The starting design is a nanobody modelled against a YdeI/OmpD-associated family protein from Devosiaceae. It sits across a group of target helices and an adjoining loop, using all three CDRs and part of its framework. The structures described here, and every gain, loss or tie, come from calculation and have not been measured.

Target sequence: MEPFVAEALEQRGVRAQYDARPPYQRNDYLLWINKAKLDDTKQKRLAQMLDELENGGVYMNMAWNG

Starting nanobody: DVQLQESGGGLVQAGGSLRLSCAASGSIGSFFMLGWWRQAPGKEREFVARIVVGVDTHLADSVKGRFTISIDSAENTLALQMNRLKPEDTAVYYCFAHEDDLYWGQGTQVTVSS

The predicted pose of the binder on its target:
């Protein structure tokens, strides 16, 4: 996990929600954020992950019941 | 605008096999992730499988060991091989593709008779 992702999880208060996700979802979020070439795209993907973790019920913009 | 079209659905007896395909209007290898969801009558959509392009696959526990997800680069298609089908696999199967936007297919019906 990149330091800026770990810091964002703590600042948003969703680290516990992230840790509770299935391993494939956790890895998919990190790979997806890291694949972005532009910093603006990395930040948009990071913000989406944080929102989905905070609100629950969503994974990569897909409904998830976990 | 990305368009996805499923094919290969149908009626099959329990224990049988089907292979679903999903054709994309653009290069399928340009997406971060592709996969399959299904929806049985009166139930919520259920995750089936996803592939992260060039990385790995993940299948739901209910289909693990029976289903296989793959990409055919030559045909530009996503595939779902379904073996040892059970009546509880009866559903409409939807493919999806994700990079930043999420795209869905129209669905293909799979019916497994006892």
């Amino acid at each position: 996990m990149e330091p800026f992702v770990a810091e964002a999880l703590e600042q948003r208060g969703v680290r516990a929600q992230y840790d509770a996700r299935p391993p494939y979802q956790r890895n998919d979020y990190l790979l997806w954020i890291n694949k972005a070439k532009l910093d603006d795209t990395k930040q948009k993907r990071l913000a989406q992950m944080l929102d989905e973790l905070e609100n629950g019920g969503v994974y990569m913009n897909m409904a998830w019941n976990g | 605008d990305v368009q996805l079209q499923e094919s290969g659905g149908g009626l099959v007896q329990a224990g049988g096999s089907l292979r679903l395909s999903c054709a994309a209007s653009g290069s399928i290898g340009s997406f971060f992730m592709l996969g399959w969801w299904r929806q049985a009558p009166g139930k919520e959509r259920e995750f089936v499988a996803r592939i992260v392009v060039g990385v790995d696959t993940h299948l739901a526990d209910s289909v693990k060991g029976r289903f296989t997800i793959s990409i055919d680069s030559a045909e530009n298609t996503l595939a779902l091989q379904m073996n040892r089908l059970k009546p509880e696999d009866t559903a409409v199967y939807y493919c999806f593709a994700h990079e930043d936007d999420l795209y869905w297919g129209q669905g293909t019906q799979v019916t497994v008779s006892s």

Numbering runs sequentially along each chain, with no antibody scheme applied. In CDR1, Phe32 rests against the target's Asp28, Leu31, Trp32 and Met60. From CDR2, Arg50 forms a salt bridge with the target's Asp28. In CDR3, Glu99 and Asp100 pair with the target's Arg45, while Phe96 and Leu102 lie against its Met62. Each candidate makes one or two swaps in the current lead, initially this design, and is compared with it.

What happens when Phe32 goes to Tyr in CDR1 and His98 to Lys in CDR3? The pair is predicted to bind better and becomes the current lead. Tyr32 stays against the target's Leu31 and Trp32 and adds hydrogen bonds to the backbone of Asp28 and Trp32. Lys98 keeps histidine's packing on the target's Trp32 and Met60, but hydrogen-bonds to Asn61 in place of the Met60 backbone. Either swap could be responsible.

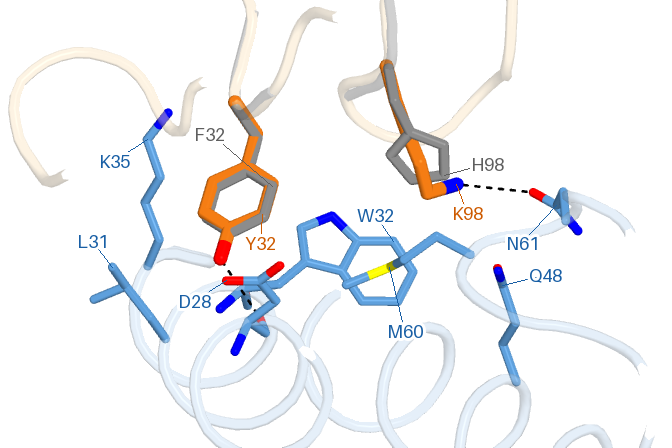
Phe32 to Tyr and His98 to Lys, with old side chains gray, new ones orange and target residues, including Asp28, Trp32 and Asn61, blue. In every panel, a dashed line is a polar contact in that particular model; the discussion ignores those that don't recur across predictions.

How does Asp100 to Tyr fare in CDR3? The calculation disfavors it, so the lead stands. The ring packs on the target's Trp32 and Lys44, but the salt bridge to Arg45 is gone. Beside these basic residues, a negative charge seems to be worth more than added surface.

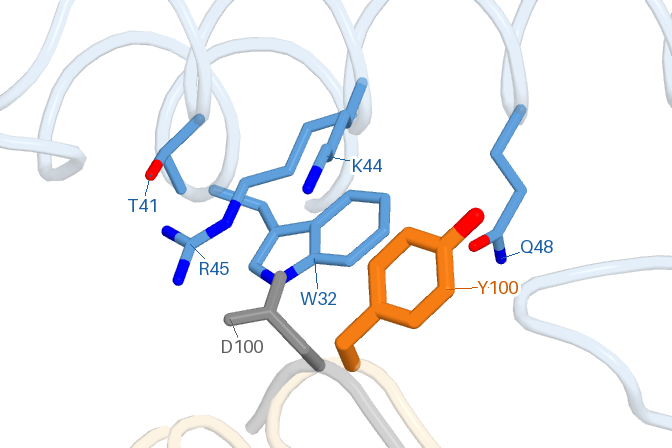
Asp100 to Tyr, near the target's Trp32, Lys44 and Arg45.

And Leu102 to Phe, further along CDR3? This candidate is favored by the calculation and takes over as the current lead, carrying Tyr32 and Lys98 with it. Phenylalanine meets the same target residues as leucine, Asn61 and Met62, and its flat ring may suit the flexible methionine better. The neighbors also shift. Framework Phe47 picks up the target's Met62 as Trp37 leaves Met62 and Ala63, and Lys98 trades packing on Met60 for a hydrogen bond to Gln48.

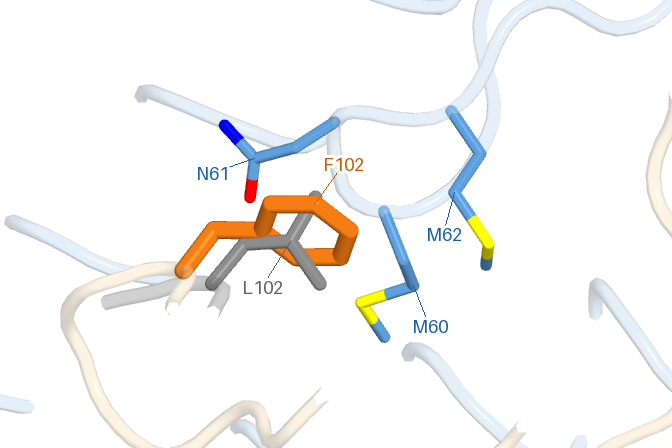
Leu102 to Phe, beside the target's Met60, Asn61 and Met62.

What comes of Met33 to Trp in CDR1, together with Asp100 to Ser? Predicted binding is far worse, and neither is kept. Met33 packs on the target's Asp28 and Met60 in the lead, but this candidate cannot be placed with confidence. Tryptophan may be too bulky there, and serine has no charge to offer the target's Arg45.

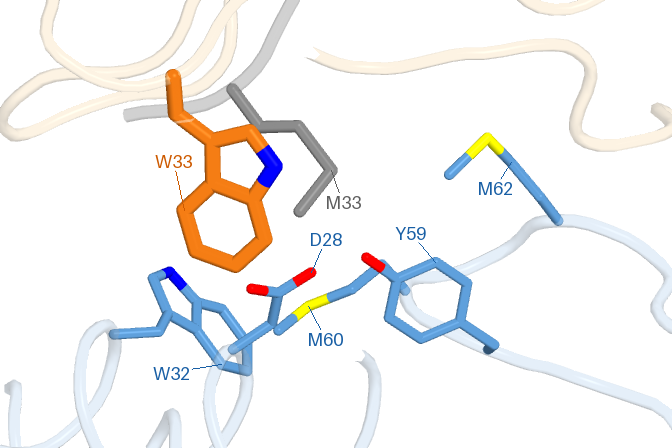
Met33 to Trp, with the target's Asp28, Tyr59 and Met60.

What about Tyr32 to Val, with Val55 to Thr in CDR2? The calculation strongly disfavors the pair, and the lead holds. No reliable pose emerges. Valine is probably too short to cover the target's Leu31, Trp32 and Lys35 as tyrosine does, while threonine makes the other contact with Leu31 more polar.

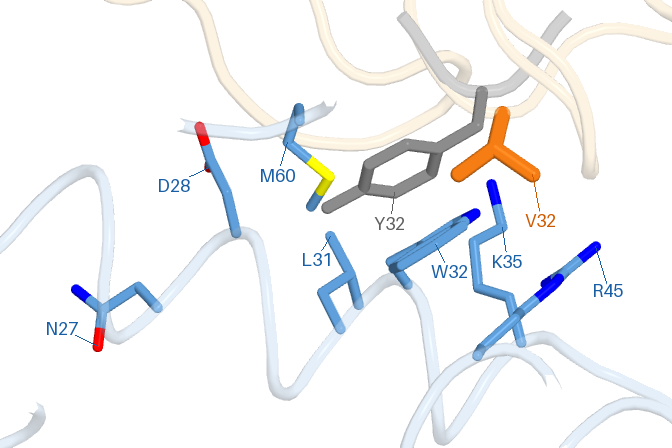
Tyr32 to Val, among the target's Leu31, Trp32 and Lys35.

Suppose Met33 and Val55 both go to Tyr? This candidate is predicted to bind much worse and is set aside. Tyr33 retains the target's Met60 but loses Asp28, Tyr55 still touches Leu31, and Lys98 regains Met60. Such modest changes do not explain so large a drop.

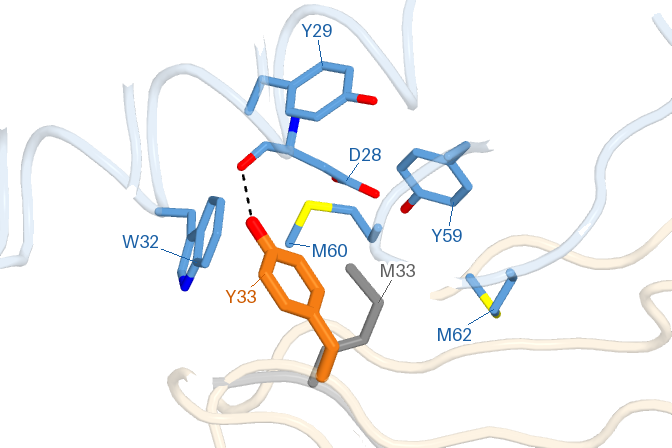
Met33 to Tyr, near the target's Asp28, Tyr59 and Met60.

What does Tyr32 to Phe do by itself? The calculation is essentially indifferent, and the lead keeps its tyrosine. Phenylalanine packs on the target's Asp28, Leu31 and Trp32 without the backbone hydrogen bonds. That suggests the ring does most of the work and the hydroxyl adds little.

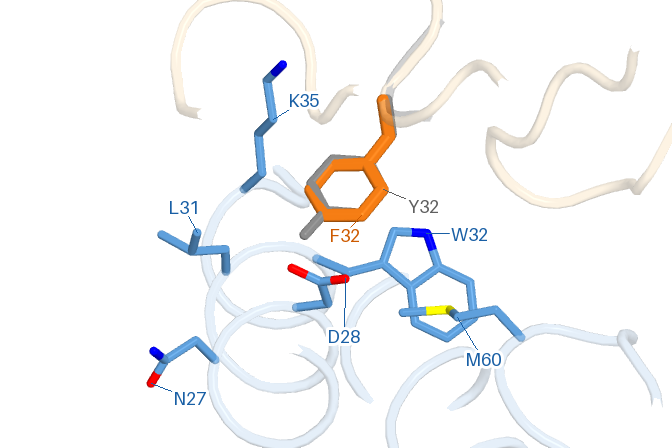
Tyr32 to Phe, against the target's Asp28, Leu31 and Trp32.

What if Tyr32 to Phe comes with Lys98 to Tyr? Together they are heavily disfavored by the calculation and are dropped. Phe32 again packs without hydrogen bonds. Tyr98 lies on the target's Trp32 and Met60 and bonds to Gln48, but no longer to Asn61. Elsewhere, Glu99 gains a salt bridge to the target's Lys35, and Phe47 leaves Met62. Since Phe32 alone is neutral, the loss probably traces to position 98.

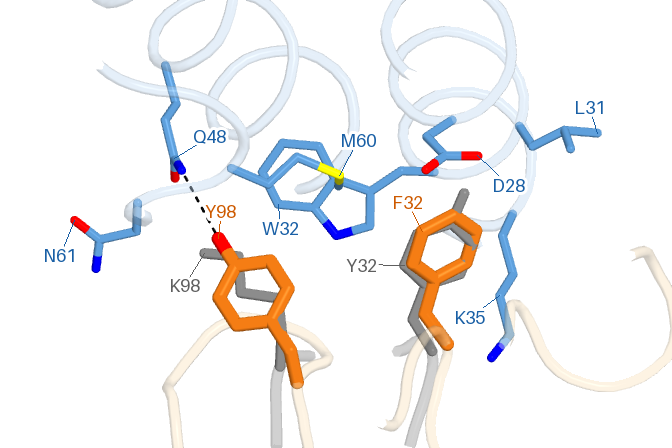
Tyr32 to Phe and Lys98 to Tyr, with the target's Trp32, Gln48 and Asn61.

Where does Tyr32 to Leu come out? It is predicted to bind far worse, leaving the lead unchanged. The model finds no dependable placement. Leucine is hydrophobic, like the tolerated phenylalanine, so the patch around the target's Leu31 and Trp32 appears to need the breadth of an aromatic ring.

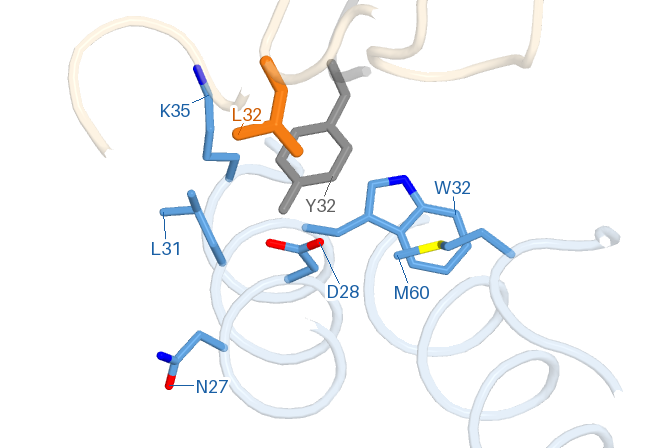
Tyr32 to Leu, beside the target's Leu31, Trp32 and Lys35.

How do Asp100 to Glu and Phe102 to Tyr perform together? The calculation disfavors them by a wide margin, and both are discarded. The pose is too uncertain to read. Glutamate keeps the charge that pairs with the target's Arg45 but lengthens its reach, and tyrosine adds a hydroxyl near Asn61 and Met62. Either small change might spoil the fit.

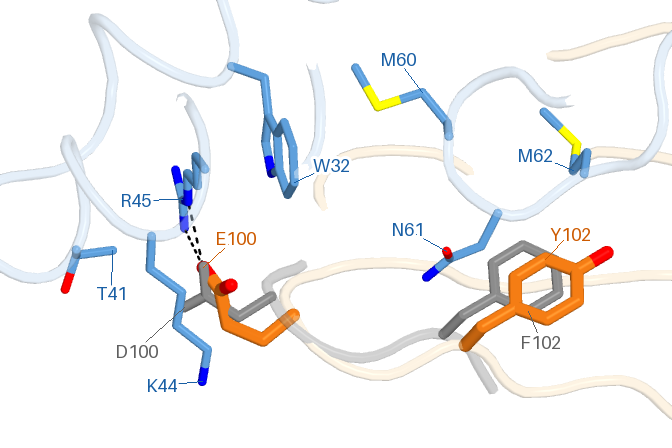
Asp100 to Glu and Phe102 to Tyr, near the target's Arg45, Asn61 and Met62.

What follows from Tyr32 to Arg with Asp100 to Ile? Predicted binding falls steeply, so the lead stays. There is no trustworthy pose, but the chemistry suggests problems at both sites. Arginine replaces the ring with a positive charge near the target's Lys35, and isoleucine cannot form a salt bridge with Arg45.

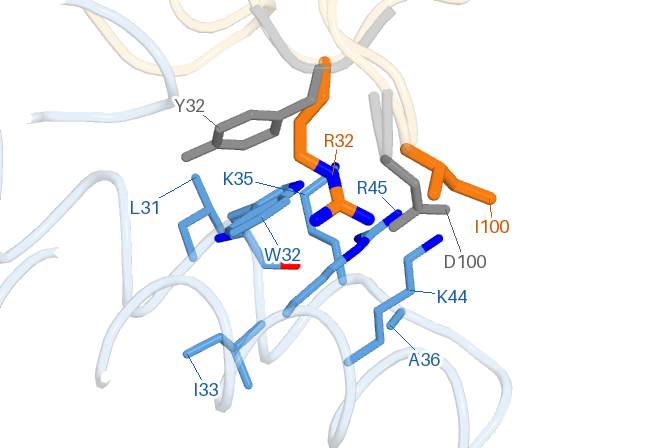
Tyr32 to Arg and Asp100 to Ile, laid onto the current lead's pose by the target's Trp32, Lys35 and Arg45.

What is the effect of Arg50 to Asn in CDR2 plus Lys98 to Ile? This candidate is predicted to bind much worse and goes no further. Its position on the target is unresolved. Asparagine lacks the charge that pairs with the target's Asp28, and isoleucine's side chain cannot hydrogen-bond to Gln48 or Asn61. Either loss could matter.

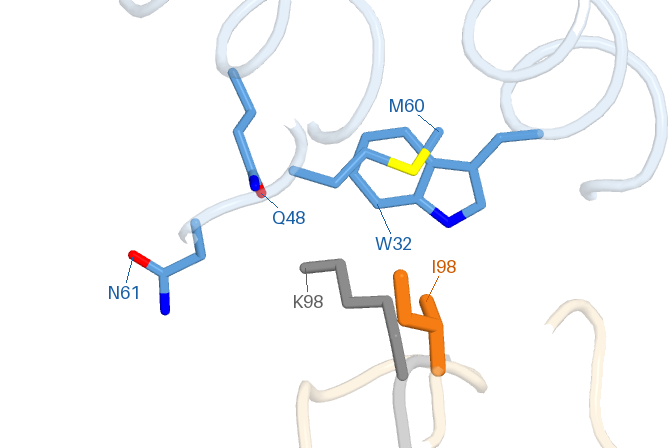
Lys98 to Ile, with the target's Trp32, Gln48 and Asn61.

And Arg50 to Tyr with Glu99 to Asp in CDR3? These are strongly disfavored by the calculation, and the lead remains. The candidate settles into no convincing pose. Tyrosine gives up the salt bridge to the target's Asp28, while aspartate, shorter than glutamate, may struggle to reach Arg45.

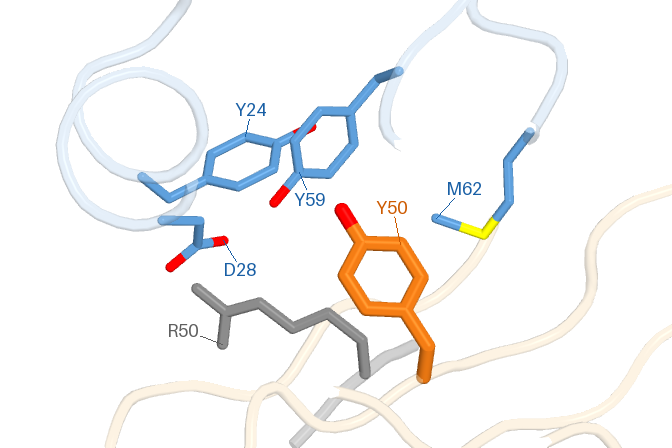
Arg50 to Tyr, near the target's Tyr24, Asp28 and Tyr59.

How about Tyr32 to Phe with Lys98 to His? Restoring these starting residues, with Phe102 still present, gives far worse predicted binding, so the lead is retained. Phe32 packs as it does alone. His98 touches the target's Trp32 and Met60 but bonds to neither Gln48 nor Asn61, and a new salt bridge from Glu99 to the target's Lys35 does not compensate. Both ring replacements at 98 lose the Asn61 bond, hinting that lysine's flexible reach and charged tip matter.

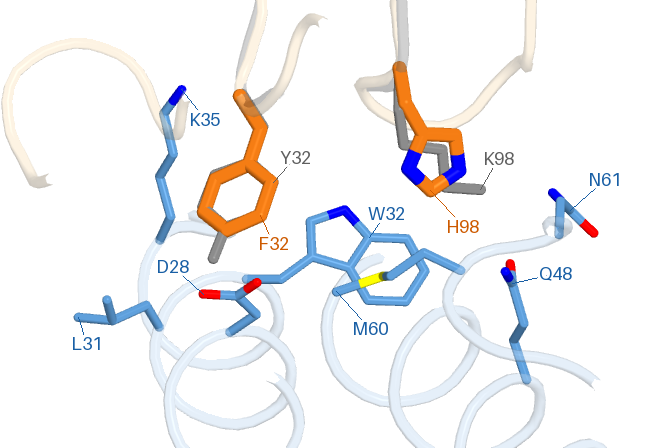
Tyr32 to Phe and Lys98 to His, with the target's Trp32, Gln48 and Asn61.

What results from Phe96 to Gln and Asp100 to Lys, both in CDR3? The calculation sharply disfavors the combination, which is not kept. No pose is credible enough to inspect. Glutamine removes a ring from the target's Met62, and lysine puts a positive charge opposite Arg45, where repulsion is likely.

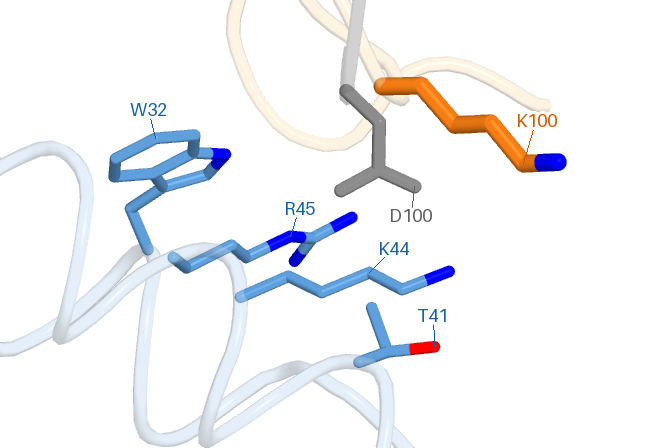
Asp100 to Lys, facing the target's Lys44 and Arg45.

What happens with Lys98 to Ser and Glu99 to Asn? They are predicted to bind far worse, and the lead is unchanged. The model cannot position this candidate reliably. Serine is probably too short to link the target's Gln48 and Asn61, and neutral asparagine forfeits a salt bridge to Arg45.

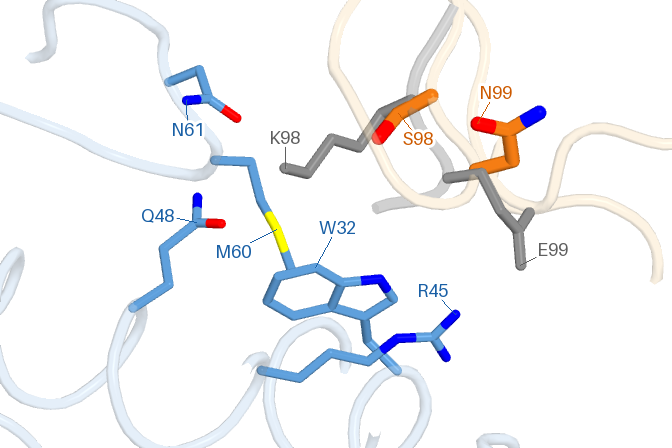
Lys98 to Ser and Glu99 to Asn, laid onto the current lead's pose by the target's Arg45, Gln48 and Asn61.

How does Val55 to Thr do alongside Phe102 to Tyr? Predicted binding is much weaker, so neither carries forward. The placement is again uncertain. Each swap brings a hydroxyl to a largely nonpolar contact, at the target's Leu31 and Met62 respectively. Burying it could be costly, but neither swap is tested alone.

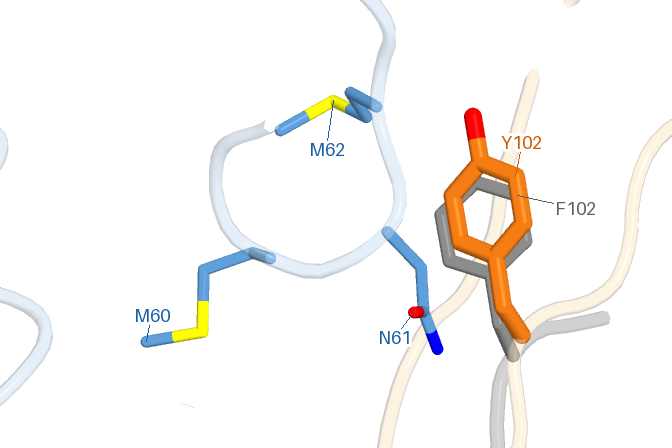
Phe102 to Tyr, beside the target's Met60, Asn61 and Met62.

What of Asp100 to Gly alone? It is strongly disfavored by the calculation, and aspartate stays. Glycine only grazes the target's Trp32, Arg45 and Gln48, though Lys98 regains Met60. Like tyrosine here, it loses the salt bridge, and the larger drop may reflect having no side chain to pack, or a looser loop.

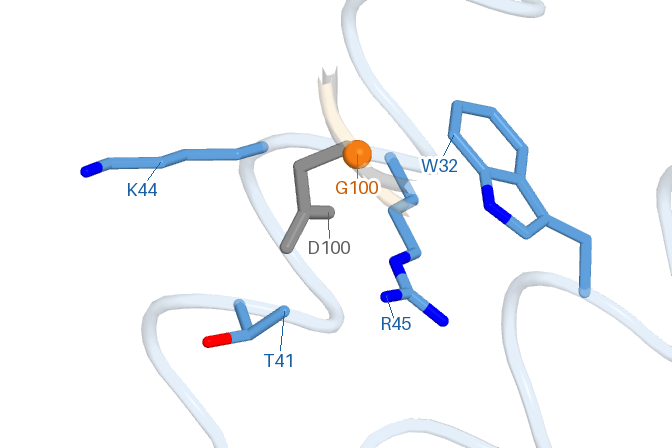
Asp100 to Gly, near the target's Trp32, Lys44 and Arg45.

What does Val52 to Ile do in CDR2? Predicted binding is about the same, and the lead keeps valine. Valine only brushes the target's Asp28 and Leu31, whereas isoleucine packs on Asp28. An extra carbon against a charged residue apparently offers little.

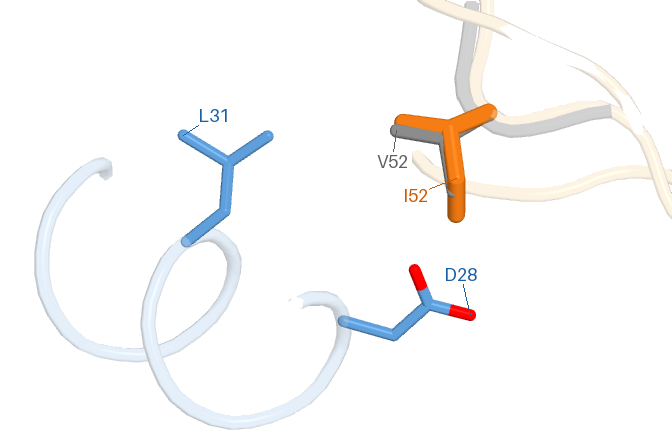
Val52 to Ile, by the target's Asp28 and Leu31.

The best design overall carries Phe32 to Tyr, His98 to Lys and Leu102 to Phe. It is predicted to bind better than the start, with moderate confidence in the modelled interface.

Final nanobody: DVQLQESGGGLVQAGGSLRLSCAASGSIGSFYMLGWWRQAPGKEREFVARIVVGVDTHLADSVKGRFTISIDSAENTLALQMNRLKPEDTAVYYCFAKEDDFYWGQGTQVTVSS

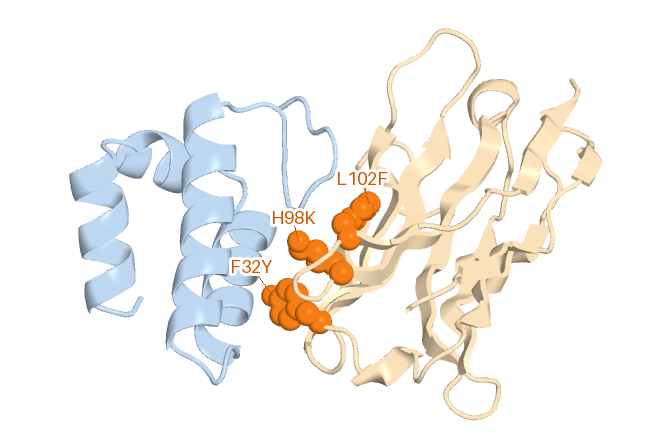
The whole final complex, with the target pale blue, the binder pale orange and side chains that differ from the start as orange spheres.

For this target, the predictions favor an aromatic ring at binder position 32, either Tyr or Phe, against the target's Leu31 and Trp32. They favor Phe over Leu at 102, beside the target's Met62, which the binder's Phe47 and Phe96 also contact. At 98 they prefer Lys, reaching the target's Gln48 and Asn61, and at 100 they prefer Asp, paired with Arg45. The binder's Arg50 and Glu99 supply further salt bridges, to Asp28 and Arg45, while Met33 and Val55 add packing. These four look worth keeping, though they are changed only in paired swaps. Position 52 accepts Val or Ile.

The predictions argue against a non-aromatic side chain at 32, a ring at 98 and the loss of negative charge at 100. More tentatively, they discourage bulky rings at 33 and hydroxyls at 55 and 102.